# A nanobody against a SpoVG family protein, mutant by mutant

The starting design is a 122-residue nanobody (VHH) modelled against a SpoVG family protein from the Microgenomates group. All structures and binding verdicts here are computed, and none has been checked by experiment.

Target sequence: MEMRDVKIKVFIKDKGNLIANANVSINTVLFSFVTIKGFQIWKSDRFNERLQEQVNITPPTKQTYGRYTPQVFFEDKNKWFELEQMVYDAFNTERQKGNSKPATEEVNIDDIPDNL

Starting nanobody: QVQLQESGGGLVQAGGSLRLSCAASGNLSSALFMGWYRQAPGKERELVAGIFRDGNIEYADSVKGRFTISRDNAKNTVYLQMNSLKPEDTAVYYCAVNIMIGYDYGEQELYWGQGTQVTVSS

The two are predicted to dock like this:
Amino acid sequence: MEMRDVKIKVFIKDKGNLIANANVSINTVLFSFVTIKGFQIWKSDRFNERLQEQVNITPPTKQTYGRYTPQVFFEDKNKWFELEQMVYDAFNTERQKGNSKPATEEVNIDDIPDNL
Amino acid sequence: QVQLQESGGGLVQAGGSLRLSCAASGNLSSALFMGWYRQAPGKERELVAGIFRDGNIEYADSVKGRFTISRDNAKNTVYLQMNSLKPEDTAVYYCAVNIMIGYDYGEQELYWGQGTQVTVSS
């Protein structure tokens, strides 16, 4: 899968166990880029062996009557796991912007007087 | 498997208060939701109040402002404080936990307690 066929935008959240949301844009044959909003990245008590971290990444859902109803379904689980890794990589890049160096990358928030 | 144990039901006069407790045992690391449903005779079981894994809280419209749900994560226990009780609140109250059992939200299992009777007299 070429990286140009998938674009991922991550939004860091600091609200308990929900640590980020992500929007995933996929280049389709019929409709060009289609954006699926509301992927979720959760802190988890269980170690994710694929990602080597205690995180859980899930597609968009609707919460009703005590259940989560999937709004997006991936028929091929191996393709889902490939997308899962891409979302995790984008999440890693985005969260490191809050801890990274100045200039061309993110800087430490505590160390940057000219940072917003 | 998850086991749920409810307590705190009983008979109370209208305007009174009760506090329901639900202690959960077993592995809750995959829990998506924990909360309370109720069922009055001849009616469908309805959601009363619950807490989703992101901390969002849902209340039925009929109980907003009167009922408060809370959670003690150390004890795996969910509480329902019921104030200003009305005869219409009379029902069997069930604790429920929704567990994700697979890789995504398409595989969920809802576990129920055995229920506790709440009766509100006029």
């Amino acid at each position: 899968m070429e990286m140009r066929d998938v674009k991922i935008k991550v939004f860091i959240k600091d609200k308990g166990n929900l640590i980020a949301n992500a929007n995933v844009s996929i280049n389709t044959v019929l409709f060009s880029f289609v954006t699926i909003k509301g992927f979720q990245i959760w802190k988890s008590d269980r170690f994710n062996e694929r990602l080597q971290e205690q995180v859980n990444i899930t597609p968009p859902t609707k919460q009703t009557y005590g259940r989560y109803t999937p709004q997006v379904f991936f028929e091929d689980k191996n393709k889902w796991f490939e997308l899962e890794q891409m979302v995790y990589d984008a999440f890693n890049t985005e969260r490191q912007k809050g801890n990274s160096k100045p200039a061309t990358e993110e800087v430490n928030i505590d160390d940057i007087p000219d940072n917003l | 498997q998850v086991q749920l144990q409810e307590s705190g039901g009983g008979l109370v006069q209208a305007g009174g208060s009760l506090r329901l407790s639900c202690a959960a045992s077993g592995n809750l690391s995959s829990a998506l939701f924990m909360g309370w449903y109720r069922q009055a005779p001849g009616k469908e079981r309805e959601l009363v109040a619950g807490i989703f894994r992101d901390g969002n809280i849902e209340y039925a419209d009929s109980v907003k402002g009167r009922f408060t749900i809370s959670r003690d994560n150390a004890k795996n226990t969910v509480y329902l404080q019921m104030n200003s009780l009305k005869p219409e609140d009379t029902a069997v109250y069930y604790c429920a936990v929704n567990i994700m059992i697979g890789y995504d939200y398409g595989e969920q299992e809802l576990y129920w307690g055995q229920g506790t009777q709440v009766t509100v007299s006029s």

Residues are numbered sequentially along each chain, not by an antibody scheme.

The nanobody gathers around the target's Tyr65–Tyr68 stretch. Framework residues Tyr37 and Leu47 meet target Tyr65, while Leu32 and Phe33 in CDR1 rest on target Tyr68 and Gly66. In CDR2, Phe52 covers the same stretch, and Arg53 and Asp54 lie against target Trp42. From CDR3, Tyr103 reaches target Arg50 and Phe81, Asp104 forms a salt bridge with target Lys77, and Tyr105 sits on target Thr58, Thr61 and Pro70.

Each mutant is made from the baseline, the best design so far, and compared with it.

## Ser30→Gly/Phe52→Pro/Ile101→Lys

What happens with one replacement in each CDR?

Result: The mutant is predicted to bind far better and becomes the baseline. The pose shifts. Ser30 only grazed target Arg46, whereas Gly30 makes a backbone hydrogen bond to target Asp45, and the binder's Ser29 now bonds to both. Pro52 gives up most of the phenylalanine's packing, and Lys101 brushes target Arg46 where isoleucine had no steady contact. The new polar grip plausibly drives the gain, though no single replacement can be credited.

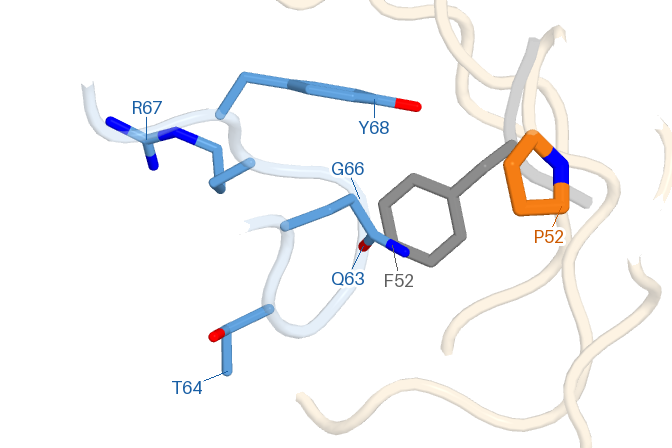
Phe52→Pro beside target Gln63, Gly66 and Tyr68, with the old side chain gray, the new one orange and target residues blue. In every panel, a dashed line is a polar contact in that particular model; the discussion ignores those that don't recur across predictions.

## Ser29→Asp/Asp54→Arg/Tyr105→Phe

How does the design respond to two charge changes and the removal of a CDR3 hydroxyl?

Result: It underperforms badly in silico. No reliable pose emerges, so only the old contacts offer clues. Asp29 would put a negative charge near target Asp45, where serine made a hydrogen bond. Arg54 reverses the charge beside target Trp42, and Phe105 lacks the hydroxyl that probably bonded to target Gln40. Any of these could be responsible.

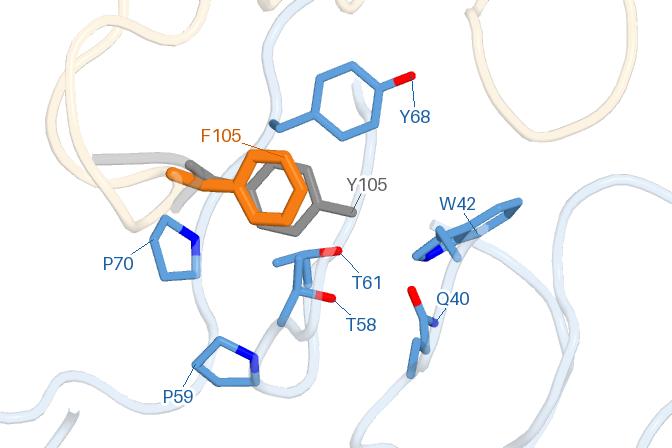
Tyr105→Phe among target Gln40, Thr58, Thr61, Tyr68 and Pro70.

## Tyr103→Leu

What does leucine do in place of this CDR3 tyrosine?

Result: The replacement is expected to hurt. Tyr103 lay against target Phe81 and made a backbone hydrogen bond to target Asn56. Leu103 does neither and settles on target Asn48. A shorter, branched side chain probably cannot stand in for a ring against the target's helix.

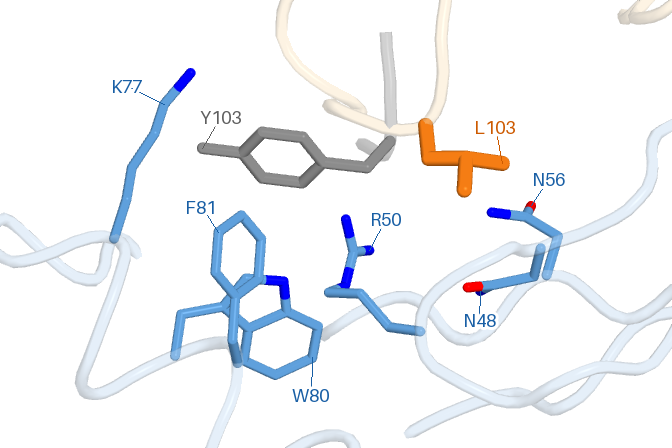
Tyr103→Leu near target Asn48, Asn56 and Phe81.

## Gly30→Ser/Phe33→Tyr/Tyr105→Pro

What follows when CDR1 gains two hydroxyls and CDR3 a proline?

Result: The combination is computed to be strongly unfavorable, and the model cannot place it with confidence. Gly30 had bonded to target Asp45, and Phe33 had rested on target Gln63 and Gly66. Proline constrains the backbone and cannot span target Thr58, Thr61, Tyr68 and Pro70 as Tyr105 did. That makes it a suspect, but the three effects are not separable.

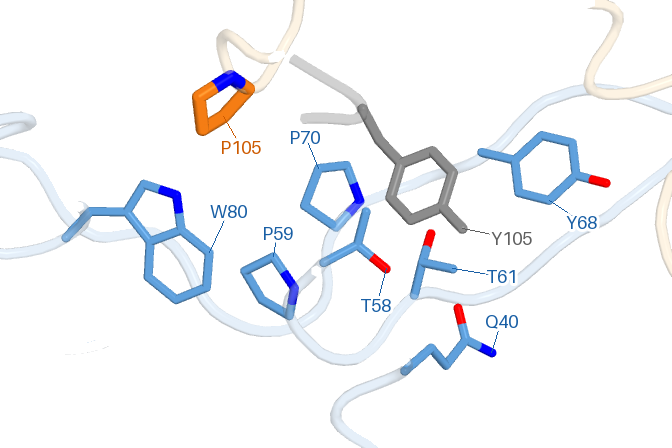
Tyr105→Pro, laid onto the baseline pose, near target Thr58, Thr61, Tyr68 and Pro70.

## Arg53→His/Tyr105→Gly

How do smaller residues fare in CDR2 and CDR3?

Result: Predicted binding is far worse, with no dependable pose. Arg53 lay along target Trp42 and hydrogen-bonded to target Asn56, a reach that the shorter, mostly neutral histidine may lack. Gly105 removes the tyrosine side chain and all the packing it supplied. Either loss might be enough.

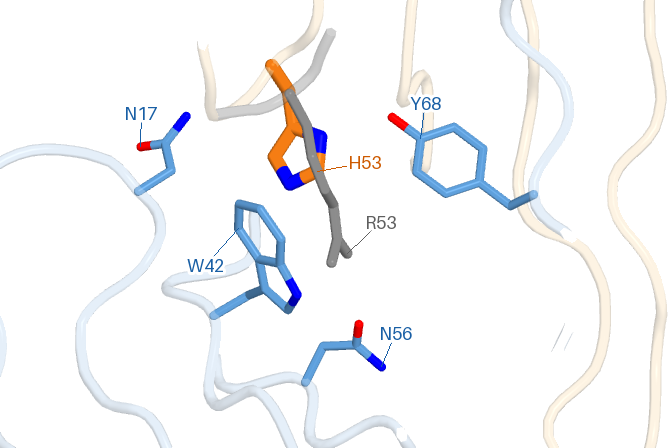
Arg53→His, laid onto the baseline pose, near target Trp42, Asn56 and Tyr68.

## Leu32→Phe/Phe33→Tyr

What comes of enlarging two neighbors in CDR1?

Result: The pair is expected to hurt severely, and the complex is not confidently modelled. Leu32 had packed against target Tyr68 and bonded to it through the backbone, while Phe33 covered target Gln63 and Gly66. Extra bulk may crowd this close fit, although neither replacement is tested alone.

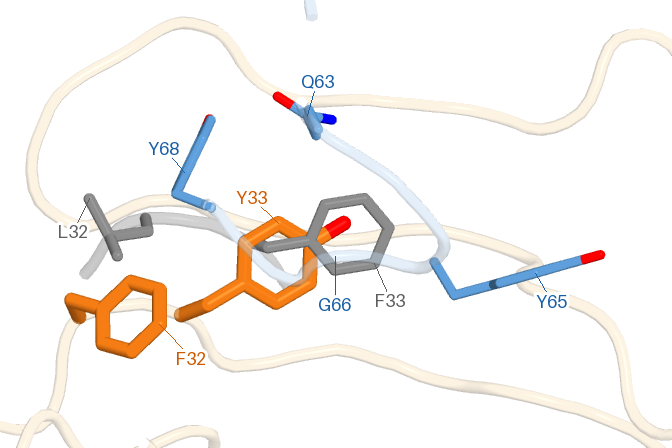
Leu32→Phe/Phe33→Tyr beside target Gln63, Tyr65, Gly66 and Tyr68.

## Pro52→Phe/Lys101→Arg

What if the CDR2 phenylalanine returns alongside an arginine in CDR3?

Result: This mutant underperforms the baseline in silico. Phe52 packs on target Gln63, Gly66, Arg67 and Tyr68, far more than proline does, and Arg101 grazes target Arg46 just as lysine did. The pose shifts, however. Binder Leu32 loses its backbone bond to target Tyr68 and binder Phe33 leaves target Gln63, while CDR2 rearranges its hydrogen bonds. Added packing at one position may come at its neighbors' expense.

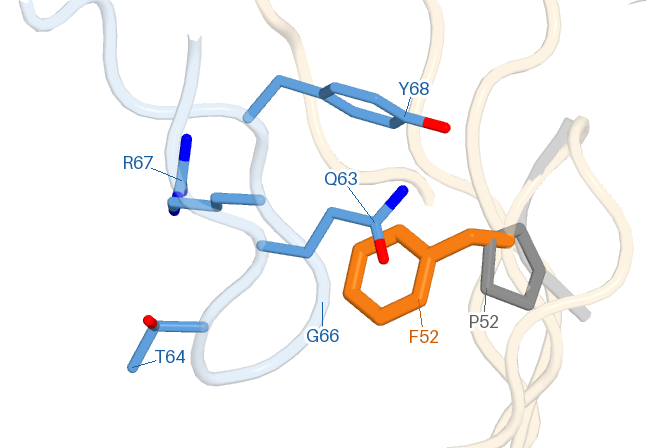
Pro52→Phe against target Gln63, Gly66, Arg67 and Tyr68.

## Gly55→Asp/Glu107→Asp

What is the effect of placing aspartates in CDR2 and CDR3?

Result: The pair is computed to be favorable, and both replacements carry forward. Neither old residue had a steady target contact. Asp55 now just reaches target Asn17, and Asp107 still has none, so the contacts do not explain the gain.

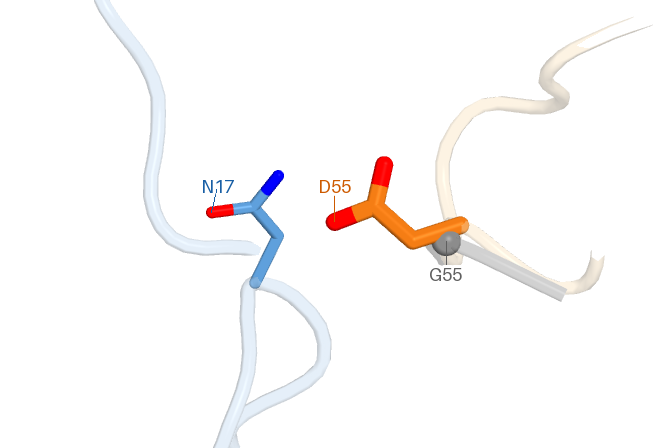
Gly55→Asp near target Asn17.

## Tyr105→Trp

How does a larger ring perform at this CDR3 position?

Result: The mutant is predicted to bind much worse. Trp105 keeps target Thr58 and Pro70 but trades Thr61 and Tyr68 for Pro59, Phe73 and Trp80. The pose shifts: binder Arg53 loses its backbone bond to target Tyr68, and binder Tyr103 loses its hold on target Asn56 and Trp80, bonding to the backbone of target Phe47 instead. The indole seems to fit only by displacing the rest of the interface.

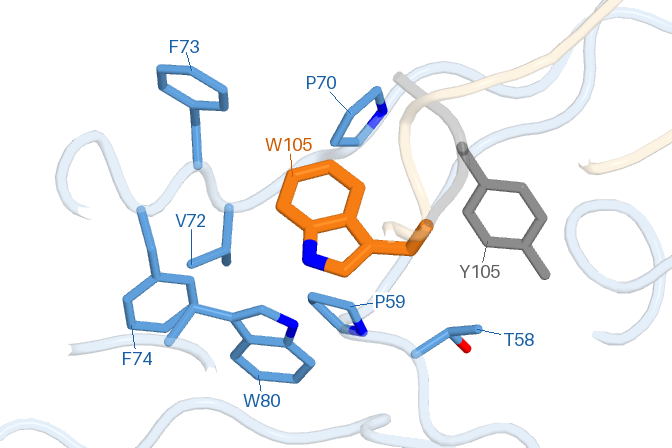
Tyr105→Trp among target Thr58, Pro59, Pro70, Phe73 and Trp80.

## Gly30→Ser/Lys101→Ile/Leu110→Ile

What happens when two starting residues return, together with an isoleucine late in CDR3?

Result: The set is computed to be highly unfavorable and yields no trustworthy pose. Gly30 had the clearest role, its backbone bond to target Asp45. Lys101 only brushed target Arg46, and Leu110 had no steady contact. This hints at position 30 without isolating it.

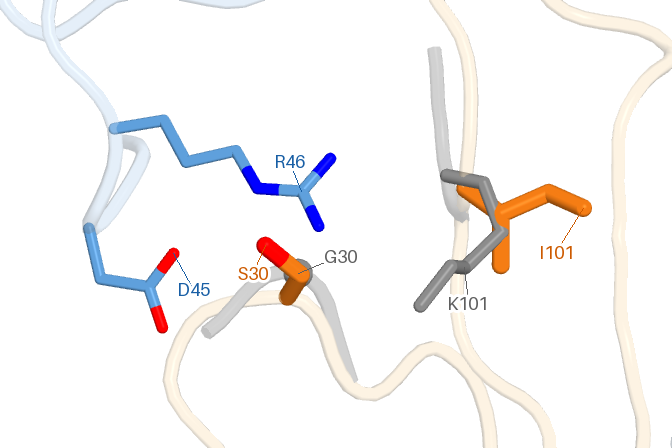
Gly30→Ser/Lys101→Ile, laid onto the baseline pose, near target Asp45 and Arg46.

## Asp54→Asn/Asn98→Gln/Gly102→Phe

What do two conservative replacements and a new CDR3 ring do together?

Result: They underperform by a wide margin in silico. Asn54 stays on target Trp42, and Gln98 bonds to the backbone of target Tyr68 where asparagine bonded to that of Gly66. Gly102 had a backbone bond to target Arg46, but Phe102 lands on target Thr58, Pro59, Thr61 and Pro70 and bonds to the Phe74 backbone. In the shifted pose, binder Ser29 loses target Arg46 and binder Gly30 loses target Asp45. The new packing apparently does not repay the lost polar grip.

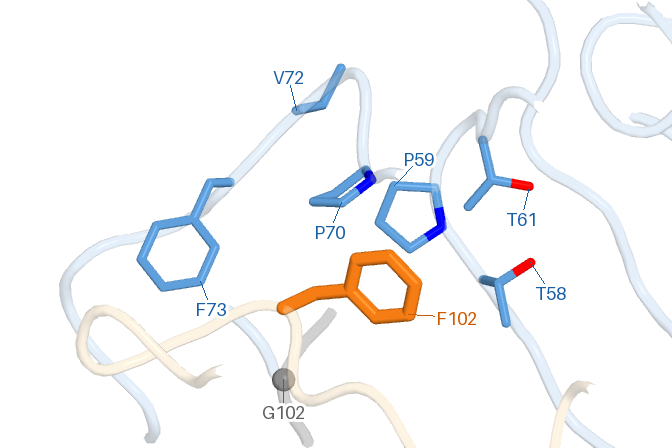
Gly102→Phe, with the old binder laid onto the new pose, near target Thr58, Pro59, Thr61 and Pro70.

## Phe33→Leu

What changes when this CDR1 ring becomes aliphatic?

Result: Leucine is expected to hurt a great deal. It keeps the contact with target Gly66 but loses Gln63, and binder Arg53 no longer makes its backbone bond to target Tyr68. With the tyrosine-bearing mutants also faring poorly, the site appears to suit phenylalanine's particular size and flat shape.

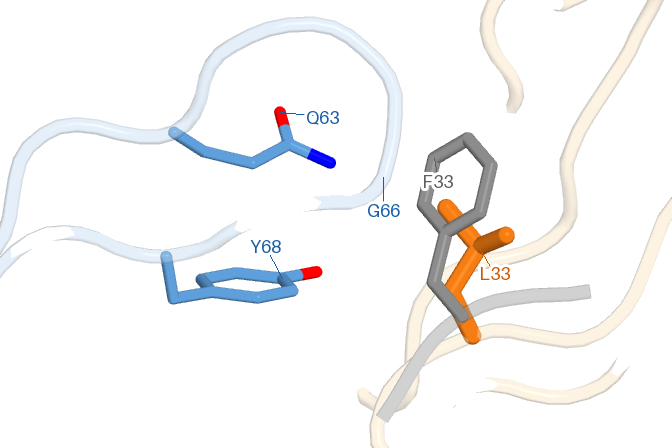
Phe33→Leu beside target Gln63, Gly66 and Tyr68.

## Leu110→Met

How does methionine compare with leucine near the end of CDR3?

Result: The mutant outperforms the baseline in silico and replaces it. Leu110 had no steady target contact, whereas Met110 packs against target Arg67. Its longer, unbranched side chain probably reaches the arginine without forcing its neighbors to move.

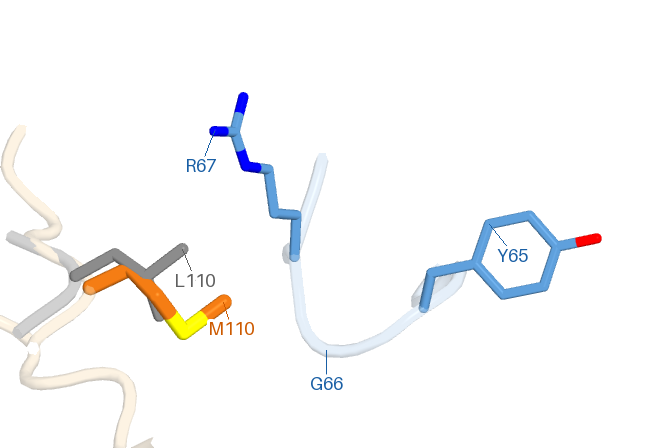
Leu110→Met near target Tyr65, Gly66 and Arg67.

## Gly30→Ser/Tyr103→Leu/Gly106→Ser

What is the outcome of two glycine-to-serine replacements plus leucine at 103?

Result: Binding is predicted to be worse. Ser30 loses the bond to target Asp45, and binder Ser29 and Gly102 let go of target Arg46, although binder Lys101 gains a backbone bond to it. Leu103 exchanges target Lys77, Trp80 and Phe81 for Asn48. Position 106 has no steady contact either way. Both the loosened loop and the missing ring could contribute.

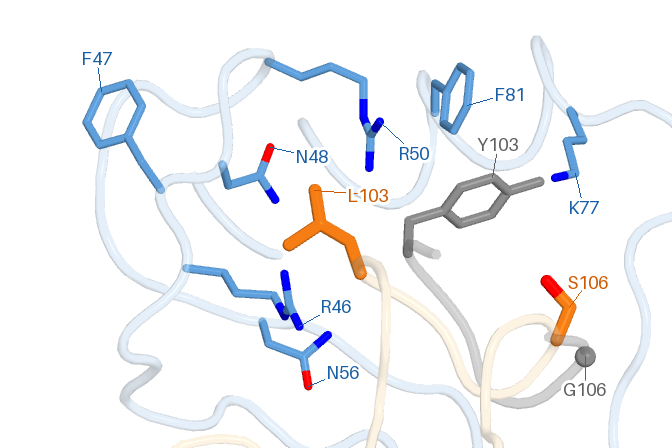
Tyr103→Leu/Gly106→Ser near target Arg46, Asn48, Lys77 and Phe81.

## Tyr103→Leu on the current baseline

What does this replacement do alone, with Asp55, Asp107 and Met110 in place?

Result: It is again computed to be unfavorable. This time Leu103 keeps the backbone bond to target Asn56, and binder Lys101 gains one to target Arg46. Leucine still moves to target Asn48, leaving Lys77, Trp80 and Phe81. Lost packing on the helix is common to every leucine mutant here, making it the likeliest cause.

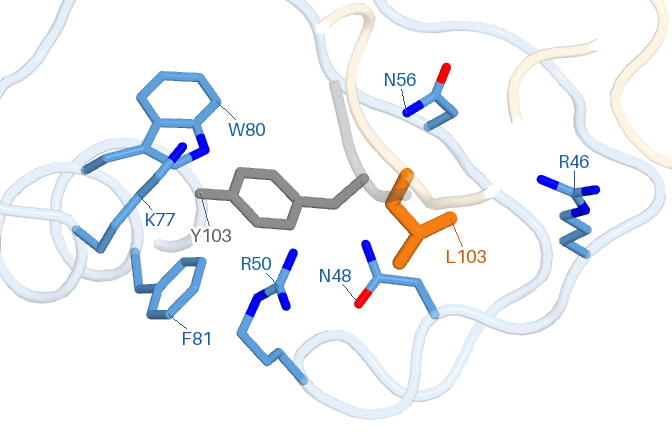
Tyr103→Leu among target Asn48, Asn56, Lys77, Trp80 and Phe81.

## Gly30→Asn

What does an amide side chain do at this CDR1 position?

Result: The replacement is expected to hurt. Asn30 retains the backbone bond to target Asp45, adds a hydrogen bond to Ser44 and packs on Arg46, while binder Arg53 stops packing on target Tyr68. The local contacts do not explain the decline. Since the serine-bearing mutants also lose ground, the loop may prefer glycine's backbone freedom.

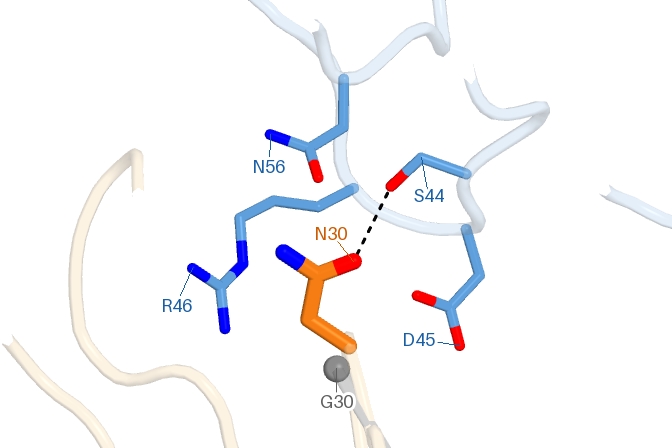
Gly30→Asn beside target Ser44, Asp45 and Arg46.

## The final design

The best design carries Ser30→Gly/Phe52→Pro/Gly55→Asp/Ile101→Lys/Glu107→Asp/Leu110→Met. It is predicted to bind far better than the start, with a confidently modelled interface.

Final nanobody: QVQLQESGGGLVQAGGSLRLSCAASGNLSGALFMGWYRQAPGKERELVAGIPRDDNIEYADSVKGRFTISRDNAKNTVYLQMNSLKPEDTAVYYCAVNIMKGYDYGDQEMYWGQGTQVTVSS

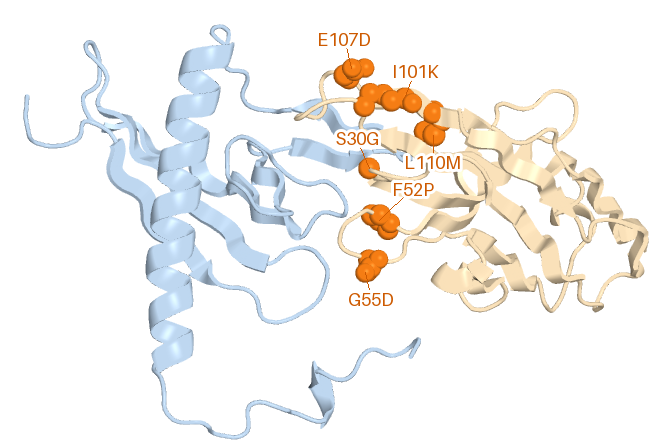
The final complex, with the target pale blue, the binder pale orange and side chains that differ from the start as orange spheres.

## What does this target want from a binder?

At the target's Asp45–Arg46 loop, the predictions favor small residues and close hydrogen bonding: binder Ser29 and Gly30, plus the backbones of Met100 and Gly102.

Along the target's Gln63–Tyr68 stretch, they favor phenylalanine at binder position 33 and a long, flexible methionine at 110. Binder Leu32, Tyr37, Asn98 and Gln108 add hydrogen bonds there, and Arg53 bridges to target Trp42 and Asn56, though none of these is tested alone.

In CDR3, the predictions favor two tyrosines: Tyr103 against target Lys77, Trp80 and Phe81, and Tyr105 across target Thr58, Thr61, Tyr68 and Pro70.

The clearest things to avoid are leucine at binder position 33 or 103, tryptophan at 105 and asparagine at 30. More generally, the predictions disfavor added bulk that gains local contacts while pulling the nanobody away from its existing hydrogen bonds.